Engineer: The target is large ribosomal subunit protein uL23: MDAKINYPVISEKAVNMIETQNKITFIVTKDATKPEVKKAVEDRYKVKVEKVNMLRDMNGRKKAIVKLTKEFKASELASKIGMI

The starting binder is a nanobody, numbered sequentially along its chain: QVQLVESGGGLVQAGDSLRLSCAASGRTFSNARNGWFRQALGKEREFVAVIMGILGDTYYTDSVKGRFTISRDNAKNTVYLQMNSLKPEDTAVYYCARAEVSRYSSSSGLFDFEYWGQGTQVTVSS

The two are predicted to dock like this:
């Protein structure tokens, strides 16, 4: 099954949000919706997502800022997938 | 300190497969990010695929999902890109790249890599 998630964002700003806000940022497909991103992240990483915020960067790529529920530390997930 | 050498490029026809290899030598990173980029004539270098983390998690640009597979062999310090169902738009010089996990983009770029190979040409004729 093709996931809506393209790749994680590993900028200083995005990495700072992992530790300070329990959020991981991904570039997603242009047609991705918030519920689809939530499901894709939960299924792929076996976590629970509290909310998803969507925006576009200055190159027109769609970003999803994914906040995990308190039971899941974004820093632990990010370390496992090599973001940090 | 780290040297990357790509191989496996060539001229193929649409629909064919190729496997690129990236052999690394020098300093070894226990938790490095390894990626492939490509640059077509007259275009900017673009992200193709990355393998990263202890789990070997993989990510791909949209245009290659389902056709390309990045993998690694840690014992041989080598990263591979299996390219199936090649299309003329896949024609480019392919570069492998490596970064330590602590490396962050200082700009808003997607990935910031420290070490680059010289590139290998892939040409897909229709």
């Amino acid at each position: 099954m093709d996931a809506k998630i393209n790749y994680p964002v590993i900028s200083e700003k995005a990495v700072n949000m992992i530790e300070t806000q329990n959020k991981i940022t991904f570039i997603v497909t242009k047609d991705a919706t918030k519920p689809e991103v939530k499901k894709a992240v939960e299924d792929r990483y076996k976590v629970k997502v509290e909310k998803v915020n969507m925006l576009r960067d200055m190159n027109g790529r769609k970003k999803a800022i994914v906040k995990l529920t308190k039971e899941f530390k974004a820093s632990e997930l990010a370390s496992k997938i090599g973001m940090i | 300190q780290v040297q990357l050498v790509e191989s496996g490029g060539g001229l193929v026809q649409a629909g064919d497969s190729l496997r690129l290899s990236c052999a690394a030598s020098g300093r070894t990173f226990s938790n490095a990010r390894n990626g492939w980029f490509r640059q077509a004539l007259g275009k900017e270098r673009e992200f193709v695929a990355v393998i990263m983390g202890i789990l070997g998690d993989t990510y791909y640009t949209d245009s290659v999902k389902g056709r390309f597979t990045i993998s690694r062999d840690n014992a041989k310090n080598t990263v591979y890109l299996q390219m199936n169902s090649l299309k003329p738009e896949d024609t480019a010089v392919y570069y492998c790249a490596r970064a330590e996990v602590s490396r962050y983009s200082s700009s808003s770029g997607l990935f910031d890599f420290e070490y680059w190979g010289q590139g290998t040409q892939v040409t897909v004729s229709s």

What does the site look like?

Analyst: On the target, it spans strand residues Asn6, Tyr7, Pro8 and Arg61, a loop around Ile10, helical patches at Glu12/Val15, Arg44/Tyr45 and Ser79 to Ile81, and the tail from Gly82 to Ile84. The nanobody meets it mainly through CDR2 and CDR3. All structures and outcomes here are computed, so they are predictions of binding rather than measurements.

Engineer: The first trial is M52W/Y104L, in CDR2 and CDR3. What happens?

Analyst: The pair is predicted to be beneficial and becomes the parent sequence. Met52 lies against the target's Ile10, Gly82 and Met83, whereas Trp52 reaches Tyr7, Pro8 and Ile81 and hydrogen-bonds to the Ile81 backbone. Leu104 keeps the tyrosine's contacts with target Glu12 and Val15.

The pose shifts too. Binder Ile54 gains a backbone hydrogen bond with target Lys80, and binder Leu55 meets Tyr45, while binder Arg33 and Phe47 lose their contacts. The broad indole plausibly suits this nonpolar patch, but the two mutations aren't separated here.

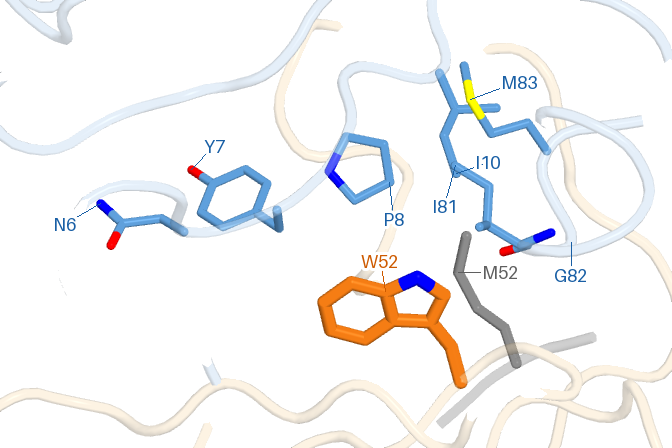
M52W near target Tyr7, Pro8, Ile10 and Ile81, with the old side chain gray, the new one orange and target residues blue. Only one of the repeated predictions is pictured each time, with dashes for its possible hydrogen bonds; a bond that most other predictions lack is treated as absent in the text.

Engineer: What about R103W/S106V in CDR3?

Analyst: The predicted effect is neutral, so the parent stays. Both positions only graze target Ile10 before and after, with Val106 also brushing Ser11. Elsewhere, Trp52 loosens against target Ile81 and Leu104 leaves Val15. The added hydrophobic surface seems to find little to cover.

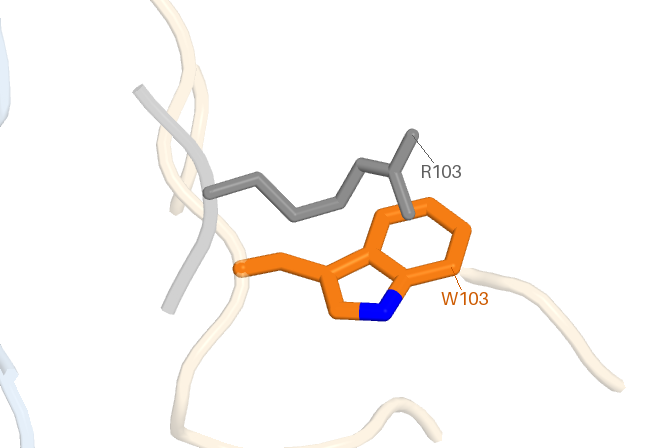
R103W, with no target residue near enough to draw.

Engineer: And Y59P/S108A?

Analyst: The modelled interface deteriorates sharply, leaving no reliable placement for the binder. In the parent, CDR2's Tyr59 rests on target Asn6 and Tyr7, while CDR3's Ser108 has no stable contact. Proline is the likelier culprit, removing both a ring and a backbone NH, though the pair can't prove that.

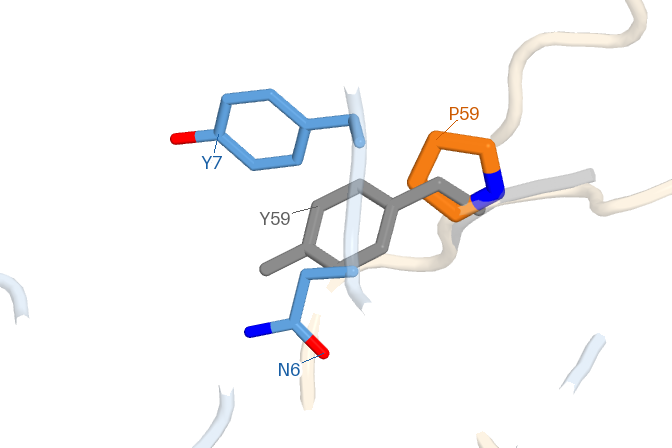
Y59P laid onto the earlier pose, beside target Asn6 and Tyr7.

Engineer: How does W52I fare?

Analyst: It is expected to reduce affinity greatly, and the binder's position becomes uncertain. Isoleucine is hydrophobic but probably too short to span target Tyr7, Pro8 and Ile81, and its side chain cannot donate a hydrogen bond.

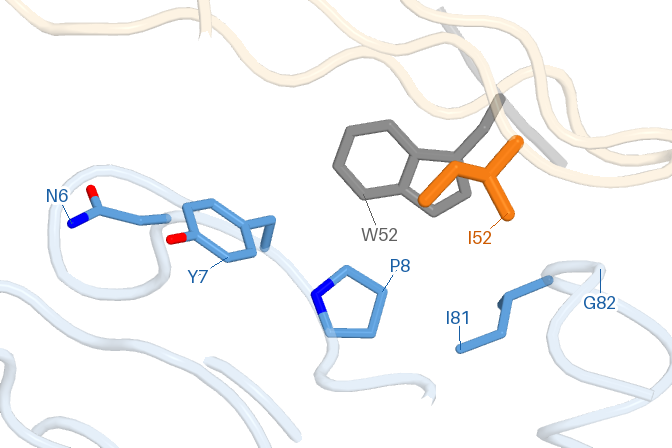
W52I beside target Tyr7, Pro8 and Ile81.

Engineer: What does F111L do in CDR3?

Analyst: It is predicted to be neutral and isn't kept. Phe111 touches target Tyr7, while leucine has no lasting contact. Binder Arg33 regains target Ile10, which may compensate.

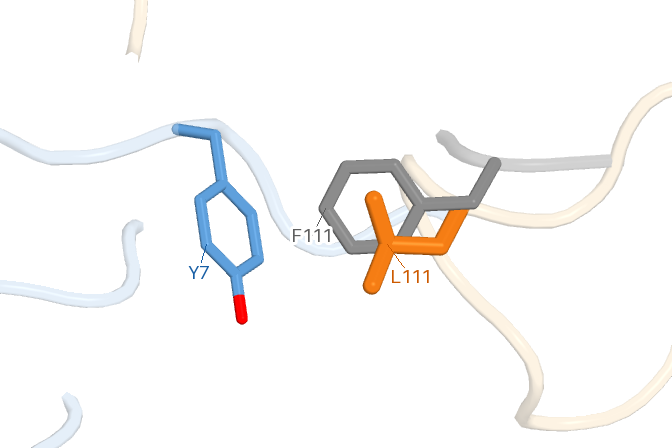
F111L beside target Tyr7.

Engineer: And S106H?

Analyst: The modelled interface is about as good as before, and the parent stands. Serine skims target Ile10, histidine makes no consistent contact, and Leu104 slips off target Val15. Position 106 appears peripheral.

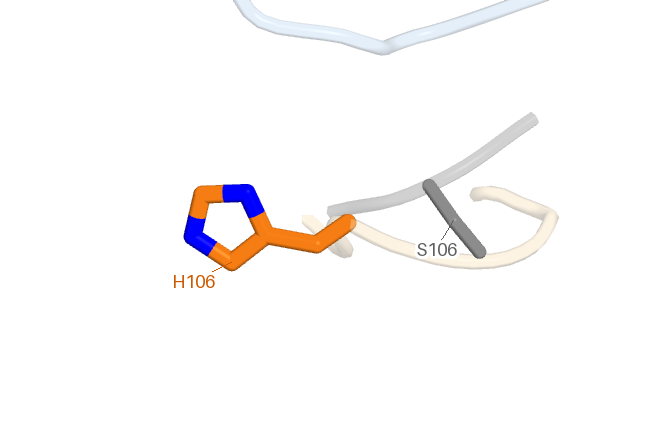
S106H, with no target residue within drawing range.

Engineer: What comes of L104P?

Analyst: Predicted affinity is essentially unchanged, so leucine stays. Proline keeps target Val15 but gives up Glu12, suggesting that the Glu12 contact contributes little.

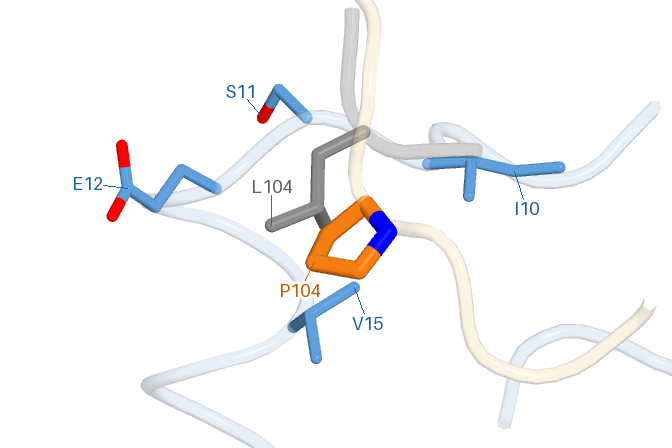
L104P near target Ile10, Glu12 and Val15.

Engineer: How about L55E/L104G?

Analyst: The predicted effect is strongly negative, and no dependable pose emerges. Leu55 in CDR2 lies against target Tyr45 and Lys80, and Leu104 against Glu12 and Val15. Glutamate puts charge where a nonpolar group sat, and glycine removes a side chain and loosens the loop. Either or both could be responsible.

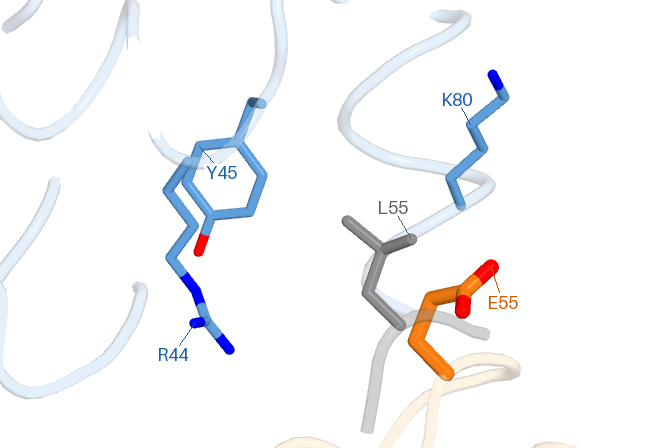
L55E near target Arg44, Tyr45 and Lys80.

Engineer: Back at position 52, what about W52L?

Analyst: Leucine is predicted to be deleterious, less severely than isoleucine, though its pose is also uncertain. Both results suggest that covering target Tyr7, Pro8 and Ile81 takes the indole's size or polar NH as well as hydrophobicity.

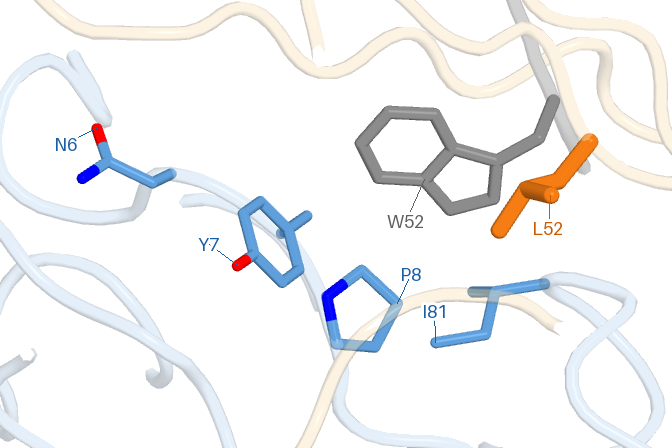
W52L beside target Tyr7, Pro8 and Ile81.

Engineer: And Y59K?

Analyst: A large loss of affinity is expected, with no trustworthy binding geometry. A flexible, charged lysine presumably can't replace the flat ring lying against target Asn6 and Tyr7.

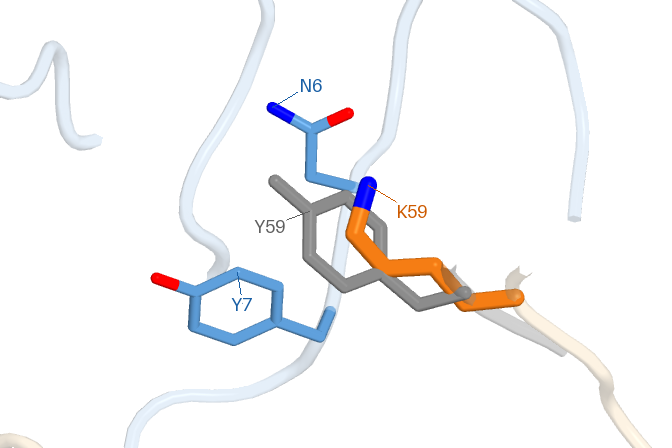
Y59K beside target Asn6 and Tyr7.

Engineer: What happens with G53D in CDR2?

Analyst: It is predicted to be highly deleterious, and the binder finds no clear position. Gly53 sits just within reach of target Lys80, Ile81 and Gly82. Aspartate may crowd that stretch or distort the binder's loop, despite the positive lysine nearby.

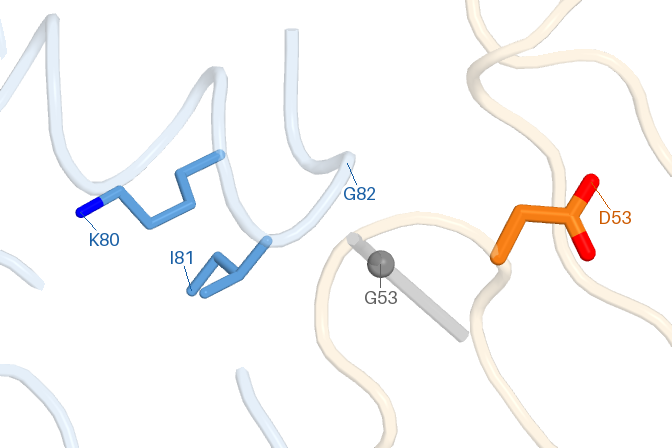
G53D laid onto the earlier pose, near target Lys80, Ile81 and Gly82.

Engineer: What about V101P in CDR3?

Analyst: The modelled interface improves, and Pro101 joins the parent sequence. Valine has no persistent contact in the preceding parent, whereas proline settles against target Gly82, although Trp52 loses its hydrogen bond to Ile81. The compact ring may fit well against glycine's exposed backbone while steadying CDR3.

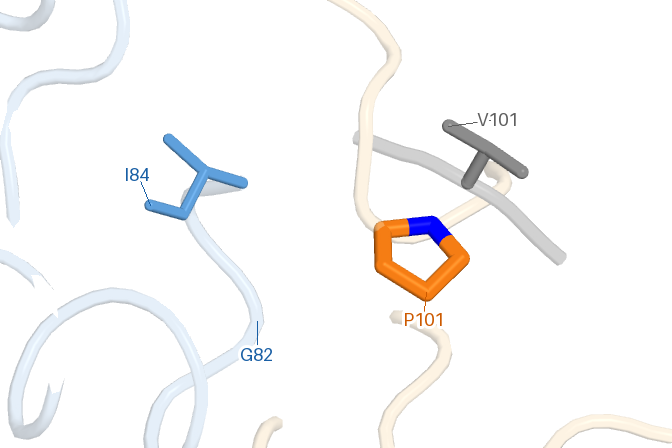
V101P near target Gly82 and Ile84.

Engineer: How does Y59N compare with that parent?

Analyst: The predicted effect is severely negative, with the pose unresolved. Asparagine is polar but offers much less surface to target Asn6 and Tyr7. Like proline and lysine, it lacks the aromatic ring, which seems the common thread.

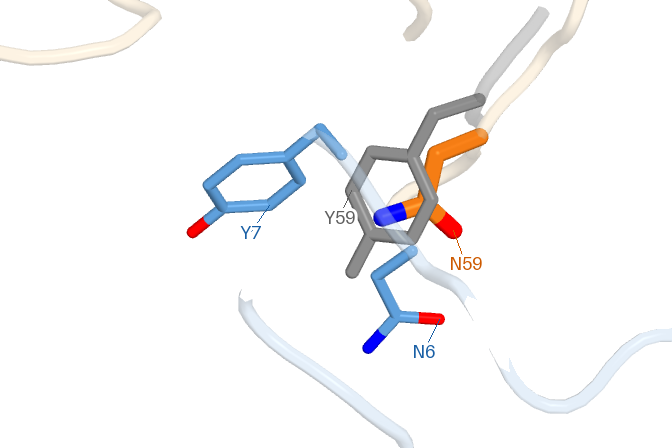
Y59N beside target Asn6 and Tyr7.

Engineer: And S105N/S108W in CDR3?

Analyst: Together they are expected to reduce affinity. Ser105 nestles against target Ile10 and forms a backbone-to-backbone hydrogen bond with it, and Asn105 keeps neither interaction. Trp108 reaches target Ser11, Glu12 and Val15, where serine had no stable partner. The loop apparently rearranges and the new contacts don't repay the loss, but neither mutation can be blamed alone.

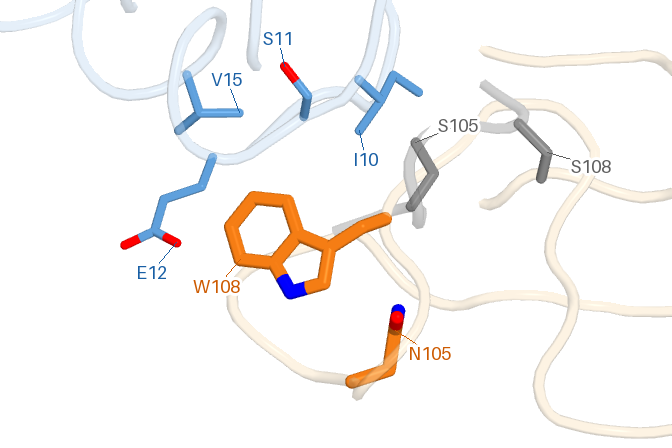
S105N/S108W, with the old binder laid onto the new pose, near target Ile10, Ser11, Glu12 and Val15.

Engineer: What does G53E give?

Analyst: The modelled interface deteriorates badly, again without a credible pose. Glutamate's longer reach does no better than aspartate beside target Lys80 to Gly82. Glycine may be needed for space or backbone shape, although with only acidic replacements tried, charge could also be the problem.

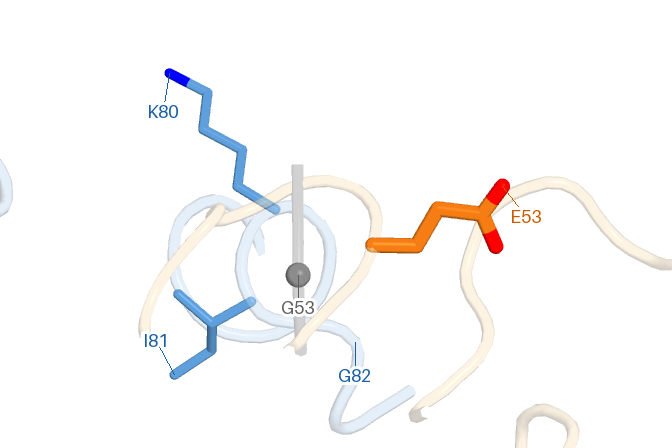
G53E laid onto the earlier pose, near target Lys80, Ile81 and Gly82.

Engineer: And D57N in CDR2?

Analyst: It is expected to reduce affinity drastically, and the binder can't be placed reliably. Asp57 forms a salt bridge with target Arg44 and a hydrogen bond with Tyr45. Asparagine is nearly the same shape but uncharged, which points to the negative charge as the key feature.

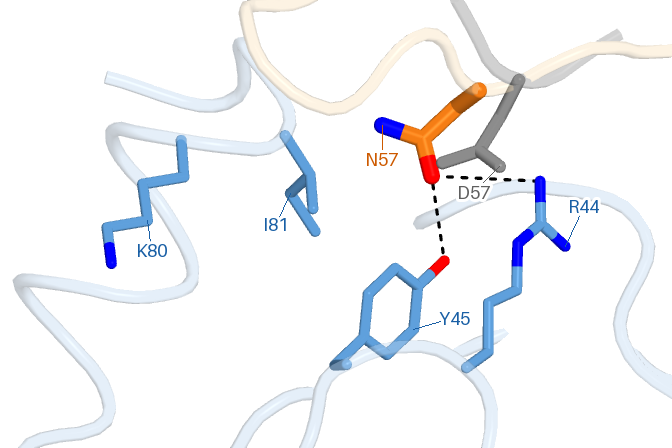
D57N near target Arg44 and Tyr45.

Engineer: What about L110P in CDR3?

Analyst: It is predicted to be strongly beneficial and enters the parent sequence. Leucine and proline both lie against target Tyr7, so the contacts at this position don't explain the gain. Proline often stacks well on aromatic rings and may hold the loop in a suitable shape, but that is inference.

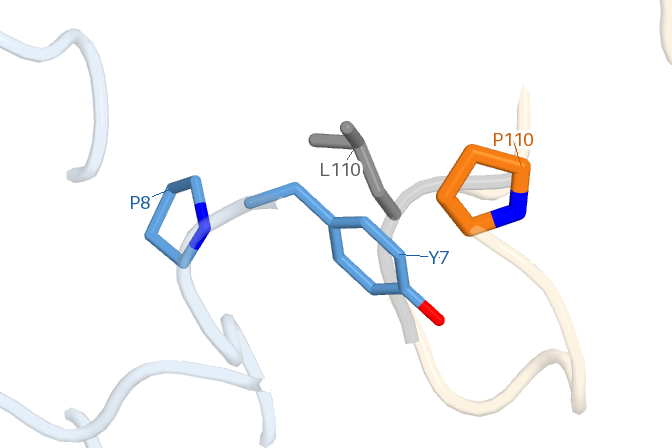
L110P beside target Tyr7 and Pro8.

Engineer: Which design comes out best overall?

Analyst: The one carrying M52W/V101P/Y104L/L110P: QVQLVESGGGLVQAGDSLRLSCAASGRTFSNARNGWFRQALGKEREFVAVIWGILGDTYYTDSVKGRFTISRDNAKNTVYLQMNSLKPEDTAVYYCARAEPSRLSSSSGPFDFEYWGQGTQVTVSS

Its predicted binding is far better than the starting nanobody's, and its interface is modelled with confidence. In CDR1, Asn31 and Arg33 hydrogen-bond to the backbone of target Ser79 and Gly82, respectively. In CDR3, Ser108 bonds through its backbone to target Arg61, and Phe111 covers Tyr7, Pro8 and Ile10.

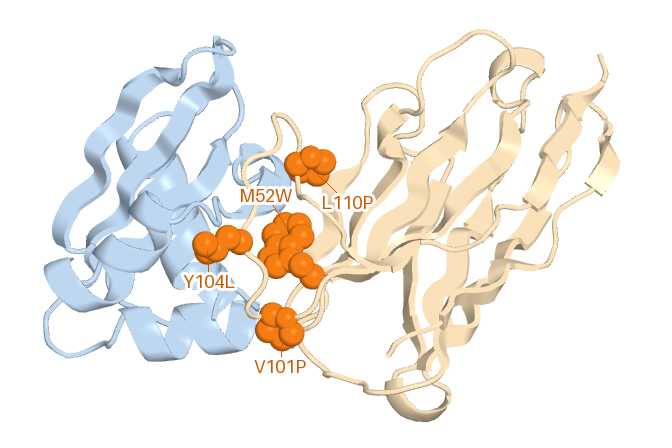
The final complex, with the target pale blue, the binder pale orange and side chains that differ from the start as orange spheres.

Engineer: So what does this target want from a binder?

Analyst: The predictions favor a CDR2 with Trp52 across target Tyr7, Pro8 and Ile81, aromatic Tyr59 against Asn6 and Tyr7, negatively charged Asp57 facing Arg44 and Tyr45, and glycine at 53. In CDR3, they favor Pro101 against target Gly82 and Pro110 against Tyr7. Keeping Leu55 on target Tyr45 and Ser105 on Ile10 looks prudent, though that evidence comes only from paired mutations.

Binder positions 103, 104, 106 and 111 tolerate some substitutions, but extra bulk at 103 or 106 brings no predicted gain. The changes to avoid are branched aliphatic residues at 52, acidic ones at 53, loss of the charge at 57 and loss of the ring at 59.